Substitutions in an antibody Fv against a bacterial glyoxalase

Target, a bacterial glyoxalase: MTEPNTFIWNELVTPDQAAAGPFYSTLFGWERHEVDAGPLGTYTLFRQRGKDVAGMMNPTARDYAGSPPPRWIGHIAVADADATAAKVSELGGKVLEEPHDVPGVGRVGMFTDPAGGLVYVMQPEEGEP

Starting Fv, numbered sequentially along each chain: VH: QVQLQESGPGLVKPSETLSLTCTVSGFSNIFYKDHWVRQAPGKGLEWLGVITSSGTTAYNTPFTSRLTISVDTSKNQFSLKLSSVTAADTAVYYCARSEFTSLVHWGQGTLVTVSS VL: EIVLTQSPDFQSVTPKEKVTITCRASQSVGSYLHWYQQKPDQSPKLLIKHASTLESGIPSRFSGSGSGTDFTLTINSLEAEDAATYYCQQTYKWPRTFGQGTKLEIK

In silico complex, binder last:
Amino acid sequence: MTEPNTFIWNELVTPDQAAAGPFYSTLFGWERHEVDAGPLGTYTLFRQRGKDVAGMMNPTARDYAGSPPPRWIGHIAVADADATAAKVSELGGKVLEEPHDVPGVGRVGMFTDPAGGLVYVMQPEEGEP
Amino acid sequence: QVQLQESGPGLVKPSETLSLTCTVSGFSNIFYKDHWVRQAPGKGLEWLGVITSSGTTAYNTPFTSRLTISVDTSKNQFSLKLSSVTAADTAVYYCARSEFTSLVHWGQGTLVTVSS
Amino acid sequence: EIVLTQSPDFQSVTPKEKVTITCRASQSVGSYLHWYQQKPDQSPKLLIKHASTLESGIPSRFSGSGSGTDFTLTINSLEAEDAATYYCQQTYKWPRTFGQGTKLEIK
């Protein structure tokens, strides 16, 4: 069960999974498992003792104007991604990706806080839309 | 290697509740979701519903009032209950697991006959 | 609900020939369309995921193409063991839906 308004996942966004994957595997002993995430491309799951502990994926085309460095991005589970995003600008943040449905994942958005801190929010995928 | 196995009674009386359990062995990934799919004799595949890794459920529209899917993580099992069955519910019932959105792993299926 | 319509419903085919099965969606599903094979008295088996990606262990004579609303499963040199019913499935929206099936038999 996922508690809303909590971090649920950490994910490395990098253009070079071939370089990063072995680094983290060697450093932390994480095993790697690649998942074909359809239009999202190859998603690498890092595993420890048979459990998925983190993810790694390629950057999306729009998110990297100015080519920001690869980075780990947290995901916060929310009950209502649209309601969360609607408050971001009022609070001095900036919505970088409006909430949108990602089949297999849920309703996902991304924003920065007023100091430029980056986070994903995710409303977990449910049944009837 | 993930394996799924259905279990439960093969005969259910009309108006009663059809109850099945799927036992899962092997390891999957964080994207998995567990599904029930059925196939009436000589007919096509019909998606019934899903339980997600977060424990939420979704049901196909005709079944929303009759279907309950649940999970027992301590036993690596998920279950189906379909209430108020009729002869139209006679089918082979499959449990299946998706790893992203596609149904990668399937149980062998179990025939459930609704008959007096 | 997204309806998937397969064509043909049934086809009698000759070994070593190319077979094409189509699936048309009532609205766009992007590339969230998958193909399954079901032999008599067996569970379905995933063949193609995300429109065109061959599942591990599936012979290379199978291929998939398409996006949006029109999708094709191709068997490039049919073998006798390919006699089965084939289903497409969309996973773009809930509820998940299957096509009605295409049955292939060997002449």

Every structure and binding outcome described here is computed, not measured.

Round 1 makes heavy-chain Y32H and E99L. The variant is a better predicted binder and becomes the parent sequence. In CDR-H3, E99 has no stable contact, whereas L99 packs against target V35, so an aliphatic side chain plausibly suits this hydrophobic spot better than a carboxylate. Heavy-chain position 32 holds no lasting contact as either residue, but its CDR-H1 neighbours rearrange. Heavy-chain F31 gains target W9, heavy-chain N29 leaves target L45 to hydrogen-bond with target D52, and heavy-chain S28 and I30 lose their backbone hydrogen bonds. Either substitution could be responsible for the gain.

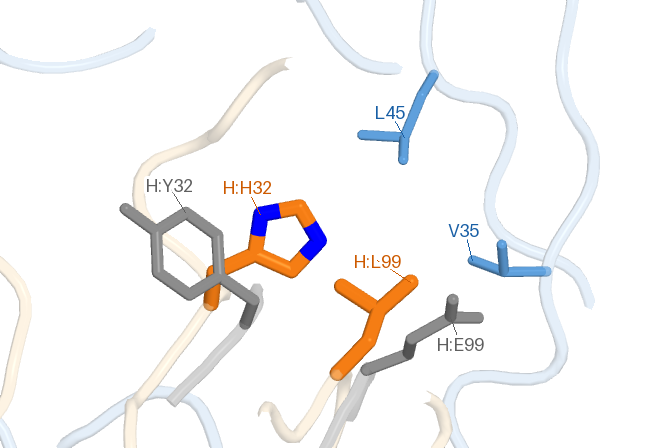
Heavy-chain E99L and Y32H with target V35 and L45, showing old side chains in gray, new ones in orange and target residues in blue. Throughout, dashed lines are the polar contacts of just the one model drawn; some don't hold up in repeat predictions, and the text doesn't count them.

Round 2 makes heavy-chain F27R and I30D, which are predicted to weaken binding greatly. In the parent sequence, F27 lies against target R47, G50 and K51, and I30 against target W9. The variant cannot be placed reliably on the target. Putting arginine beside basic residues and a carboxylate against an indole ring could both be costly.

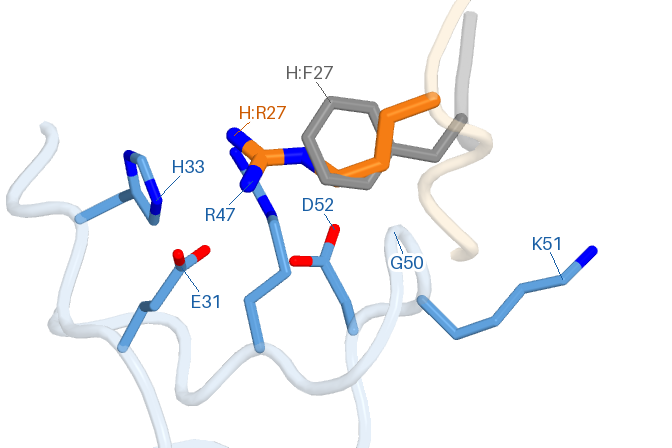
Heavy-chain F27R, overlaid on the parent pose, with target R47, G50 and K51.

Round 3 pairs heavy-chain I30S with light-chain W94R. The combination is predicted to be about neutral, and the parent sequence stays. The serine gives up packing on target W9 and hydrogen-bonds with target D52. The arginine replaces tryptophan's packing on target E125 and G127, and its hydrogen bond to the target E126 backbone, with salt bridges to target E125 and E128. The pose shifts, and heavy-chain N29 moves from target D52 back to L45. The new polar contacts seem roughly to repay what is lost.

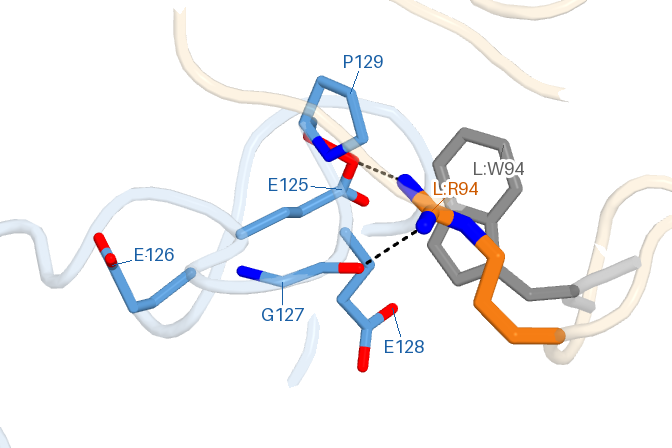
Light-chain W94R beside the target stretch from E125 to P129.

Round 4 combines heavy-chain I30S and F100R, giving a far poorer predicted binder. No dependable pose emerges. In the parent sequence, F100 sits among target V35, A37, Y43 and V105, a largely nonpolar patch that offers little to a charged guanidinium. Because I30S is tolerated in round 3 despite losing target W9, suspicion falls on F100R, although neither is tested alone.

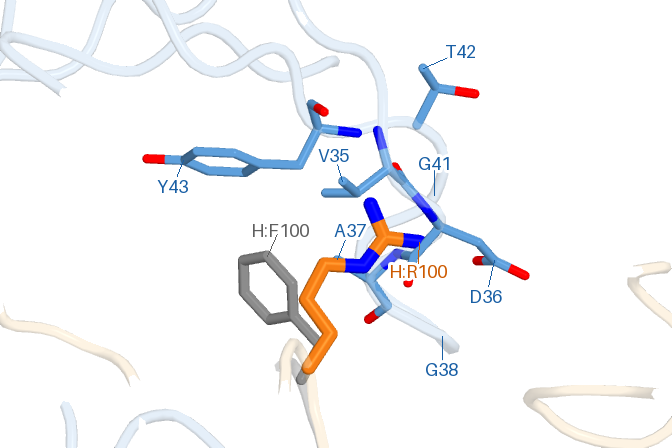
Heavy-chain F100R, overlaid on the parent pose, with target V35, A37 and Y43.

Round 5 introduces heavy-chain G55S and light-chain Y32W. Affinity is expected to change little, and neither is kept. The tryptophan rests on target P39 and P103 just as the tyrosine does, suggesting that either aromatic face suits these proline rings. Heavy-chain G55 only grazes target M1, the serine finds no stable partner, and neighbouring S54 loses its contact with target P124.

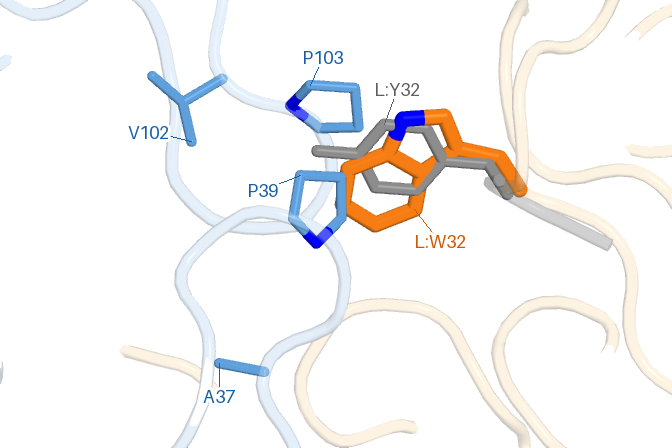
Light-chain Y32W with target A37, P39, V102 and P103.

Round 6 makes heavy-chain F27W and T101Y, a pair predicted to be strongly deleterious. In the parent sequence, F27 meets target R47, G50 and K51, and T101 meets target P103. Both substitutions add bulk where contact already exists, so crowding is a possible cause, but the variant's placement is too uncertain to show it.

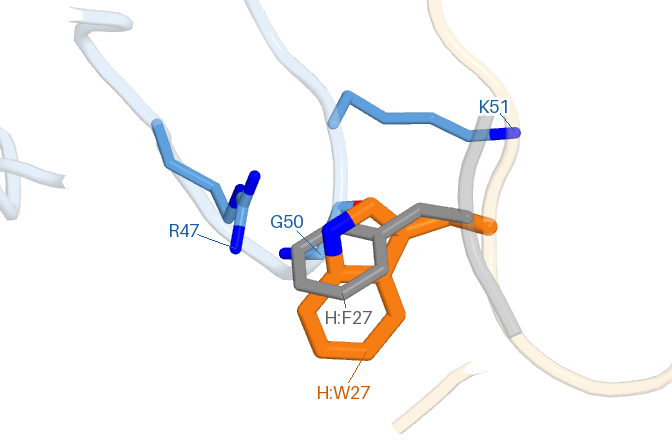
Heavy-chain F27W, overlaid on the parent pose, with target R47, G50 and K51.

Round 7 makes heavy-chain S54G and L99Y. The result is a poorer predicted binder. Glycine loses the serine's packing on target P124 and only brushes target M1, while tyrosine scarcely reaches target V35, where leucine packs. Several changes from round 1 also reverse: heavy-chain F31 loses target W9, and heavy-chain N29 trades target D52 for L45. Looser packing may explain the decline, with the share of each substitution unknown.

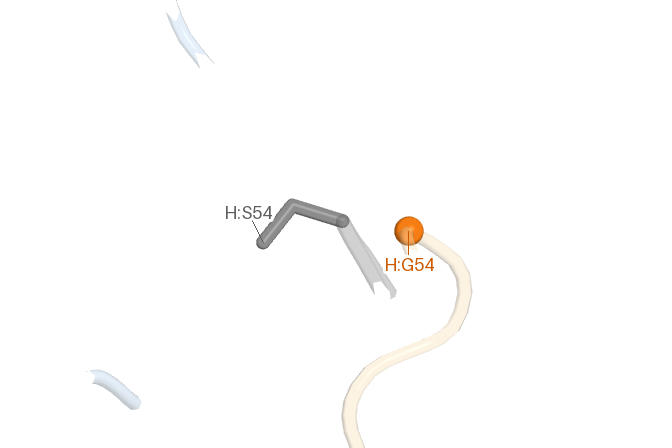
Heavy-chain S54G, with the parent binder overlaid on the variant's pose.

Round 8 brings in heavy-chain N29R and L99M, which are expected to reduce affinity sharply. The parent's N29 hydrogen-bonds with target D52 and its L99 packs against target V35, but the variant has no trustworthy pose. Arginine could in principle pair with aspartate, and methionine remains hydrophobic, so simple chemistry does not explain the result. Side-chain length and shape may matter here.

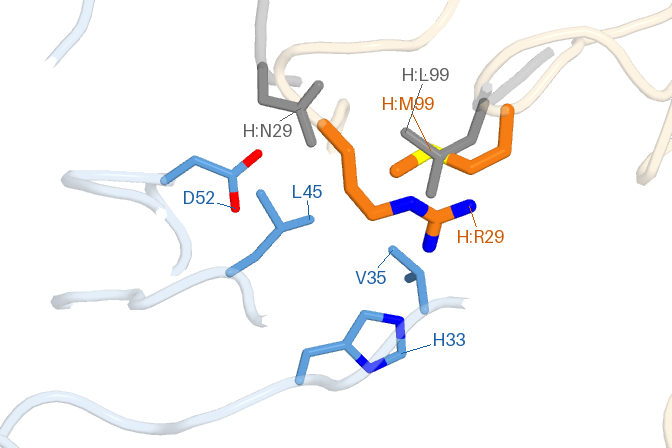
Heavy-chain N29R and L99M with target H33, V35, L45 and D52.

Round 9 pairs heavy-chain F31L with light-chain H50L. Binding is predicted to weaken greatly, and the complex is no longer well defined. Heavy-chain F31 normally nestles among target W9, Y43, L45 and V105. Light-chain H50 lies along target D36, A37 and G38, hydrogen-bonding to the backbone there. Leucine offers neither an aromatic face nor a side-chain hydrogen bond, so either loss could matter.

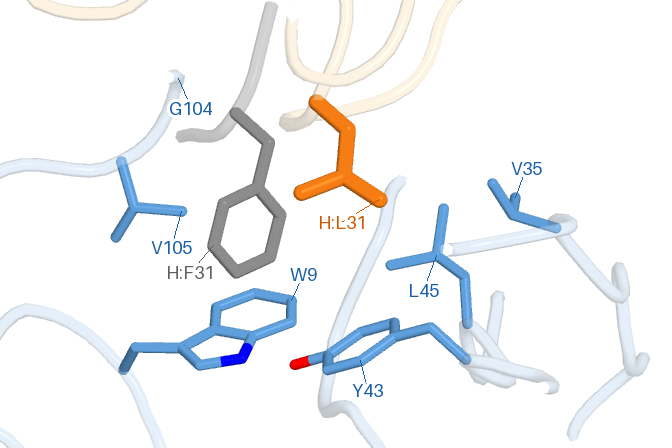
Heavy-chain F31L among target W9, Y43, L45 and V105.

Round 10 makes heavy-chain F31R and S54E, and the variant is a much poorer predicted binder. With no reliable pose, only the parent's contacts offer clues. Arginine would carry a charge into the hydrophobic pocket around target W9 and L45, and glutamate would put a longer, charged side chain where serine meets target P124.

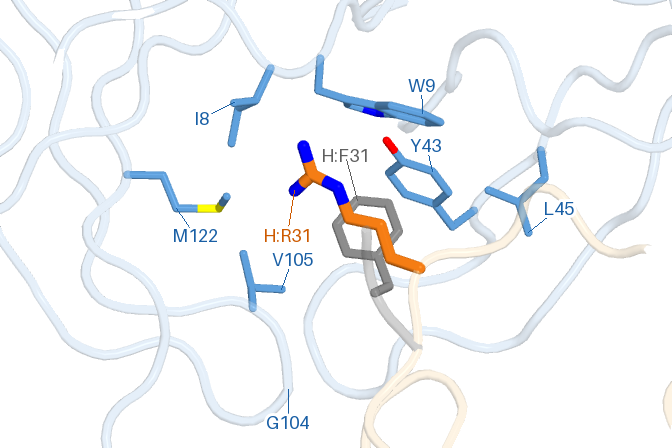
Heavy-chain F31R, overlaid on the parent pose, with target W9, Y43, L45 and V105.

Round 11 combines heavy-chain S54D with light-chain T91V. Together they are predicted to be deleterious. The aspartate keeps the serine's contact with target P124, and the valine, like the threonine, only skims target P103. Light-chain K49 loses its contact with target D36, but so little else changes that the contacts give no clear explanation.

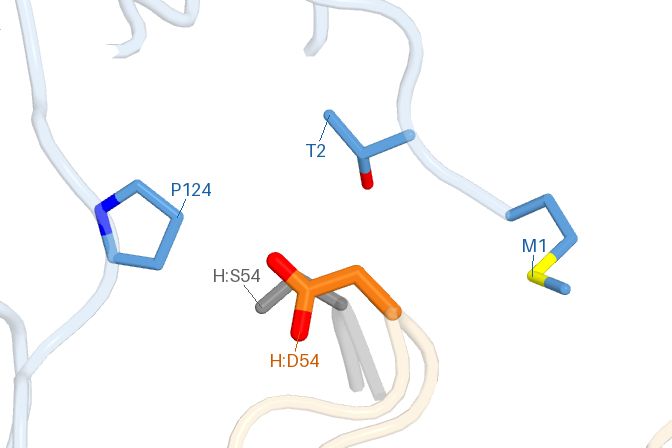
Heavy-chain S54D with target M1, T2 and P124.

Round 12 makes heavy-chain N29K and T101W. A large reduction in affinity is expected, and the Fv finds no convincing placement. The substitutions replace the asparagine that hydrogen-bonds with target D52 and the small residue against target P103. As in rounds 6 and 8, larger side chains at these positions accompany a steep decline, which suggests limited room without establishing it for either site.

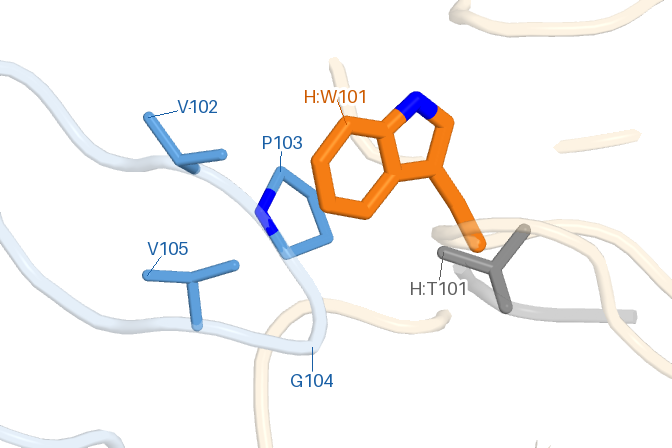
Heavy-chain T101W beside target V102, P103, G104 and V105.

Round 13 introduces heavy-chain F31Y and light-chain Y32P, which are predicted to be highly deleterious. The binding mode becomes uncertain. Tyrosine adds a hydroxyl that may fit poorly in the pocket of target W9, Y43, L45 and V105. Proline removes the aromatic ring lying on target P39 and P103 and may also distort CDR-L1.

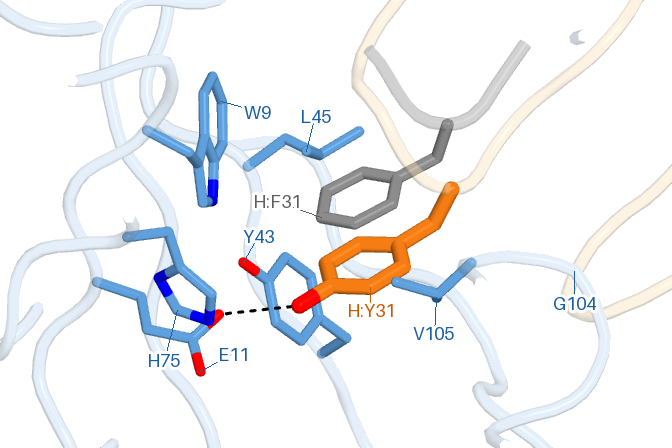
Heavy-chain F31Y with target W9, E11, Y43, L45, H75 and V105.

Round 14 makes heavy-chain G55A and T56V. Predicted binding is essentially unchanged, so the parent sequence is retained. Alanine turns a glancing contact with target M1 into packing, and valine packs against target E126 where threonine only brushes target E125. Extra contact from this part of CDR-H2 appears to add little.

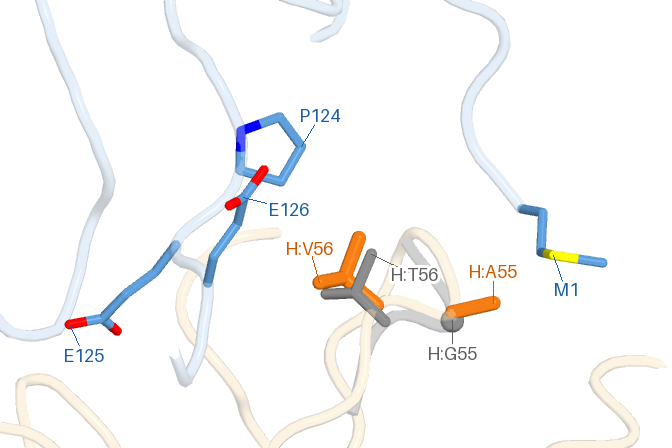
Heavy-chain G55A and T56V with target M1, P124, E125 and E126.

Round 15 makes heavy-chain F31I and T57K, yielding a far poorer predicted binder with no settled pose. T57 hardly touches target G127 in the parent sequence, whereas F31 is surrounded by target W9, Y43, L45 and V105. The likelier cause is that branched isoleucine cannot stand in for the flat ring, though an effect of the lysine is not excluded.

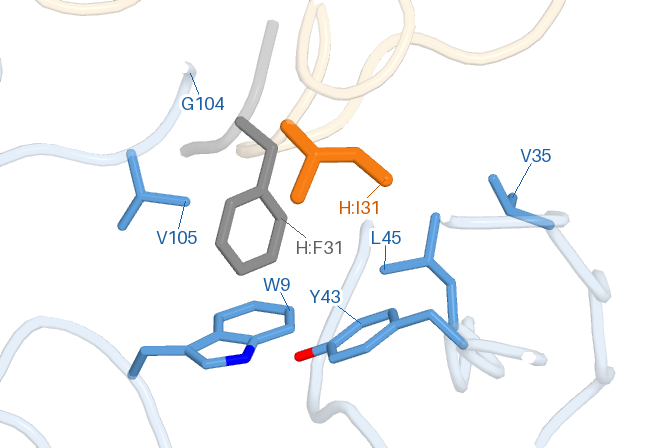
Heavy-chain F31I among target W9, Y43, L45 and V105.

Round 16 makes light-chain Y92M and W94F. These are predicted to strengthen binding greatly, and the variant becomes the parent sequence. The methionine, like the tyrosine, only grazes target P103. Phenylalanine gives up tryptophan's hydrogen bond to the target E126 backbone and packs along target E125, E126 and G127. Elsewhere, heavy-chain N29 gains target W9 and heavy-chain I30 gains target I8 and M122, while light-chain K49 loses target D36. A less bulky CDR-L3 may let the Fv settle with CDR-H1 closer to the hydrophobic surface, but the roles of the two substitutions cannot be separated.

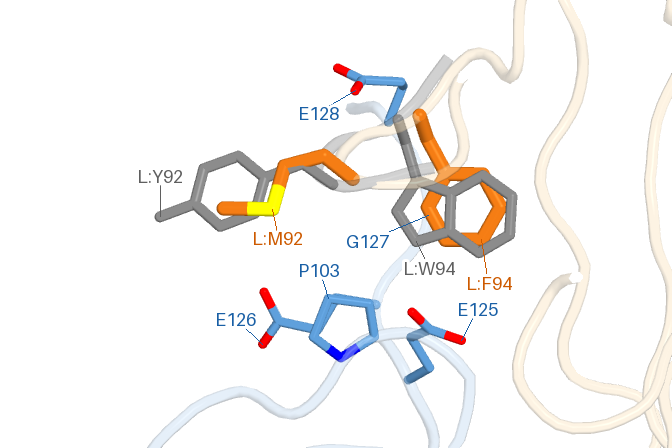
Light-chain W94F and Y92M with target P103 and E125 to E128.

The best design overall is the round 16 variant, a far better predicted binder than the starting Fv. It carries heavy-chain Y32H and E99L and light-chain Y92M and W94F.

Final sequence: VH: QVQLQESGPGLVKPSETLSLTCTVSGFSNIFHKDHWVRQAPGKGLEWLGVITSSGTTAYNTPFTSRLTISVDTSKNQFSLKLSSVTAADTAVYYCARSLFTSLVHWGQGTLVTVSS VL: EIVLTQSPDFQSVTPKEKVTITCRASQSVGSYLHWYQQKPDQSPKLLIKHASTLESGIPSRFSGSGSGTDFTLTINSLEAEDAATYYCQQTMKFPRTFGQGTKLEIK

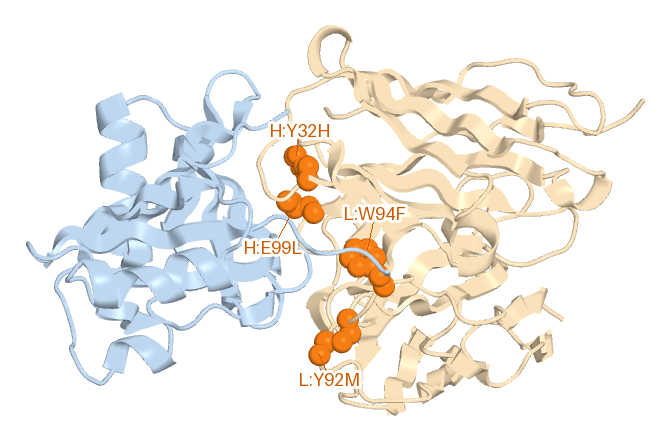
The whole final complex, with the target in pale blue, the binder in pale orange and side chains that differ from the start as orange spheres.

Against this target, the predictions favor a hydrophobic centre supplied by the heavy chain. Heavy-chain F31 fills the pocket of target W9, Y43, L45 and V105, and heavy-chain F100 covers target V35, A37, Y43 and V105. Aliphatic side chains flank these rings, with heavy-chain I30 on target I8, W9 and M122 and heavy-chain L99 on target V35. Compact polar residues appear to suit heavy-chain positions 29 and 101, where asparagine hydrogen-bonds with target D52 and threonine touches target P103. Heavy-chain F27 adds packing on target G50 and K51.

Around that centre, the favored design has an aromatic ring at light-chain position 32 for target P39 and P103, hydrogen bonds from light-chain H50 and T53 to target D36, and a salt bridge from light-chain R96 to target E125. It also has light-chain F94, accompanied by M92, with the ring lying along target E125 to G127.

Since every substitution is tested with a partner, the cautions are inferences. The predictions argue against replacing heavy-chain F31, even conservatively, against charge in the hydrophobic centre, and against larger side chains at heavy-chain positions 27, 29 and 101. They also favor keeping heavy-chain S54 and L99, and show no benefit from simply adding contacts at heavy-chain positions 55 and 56.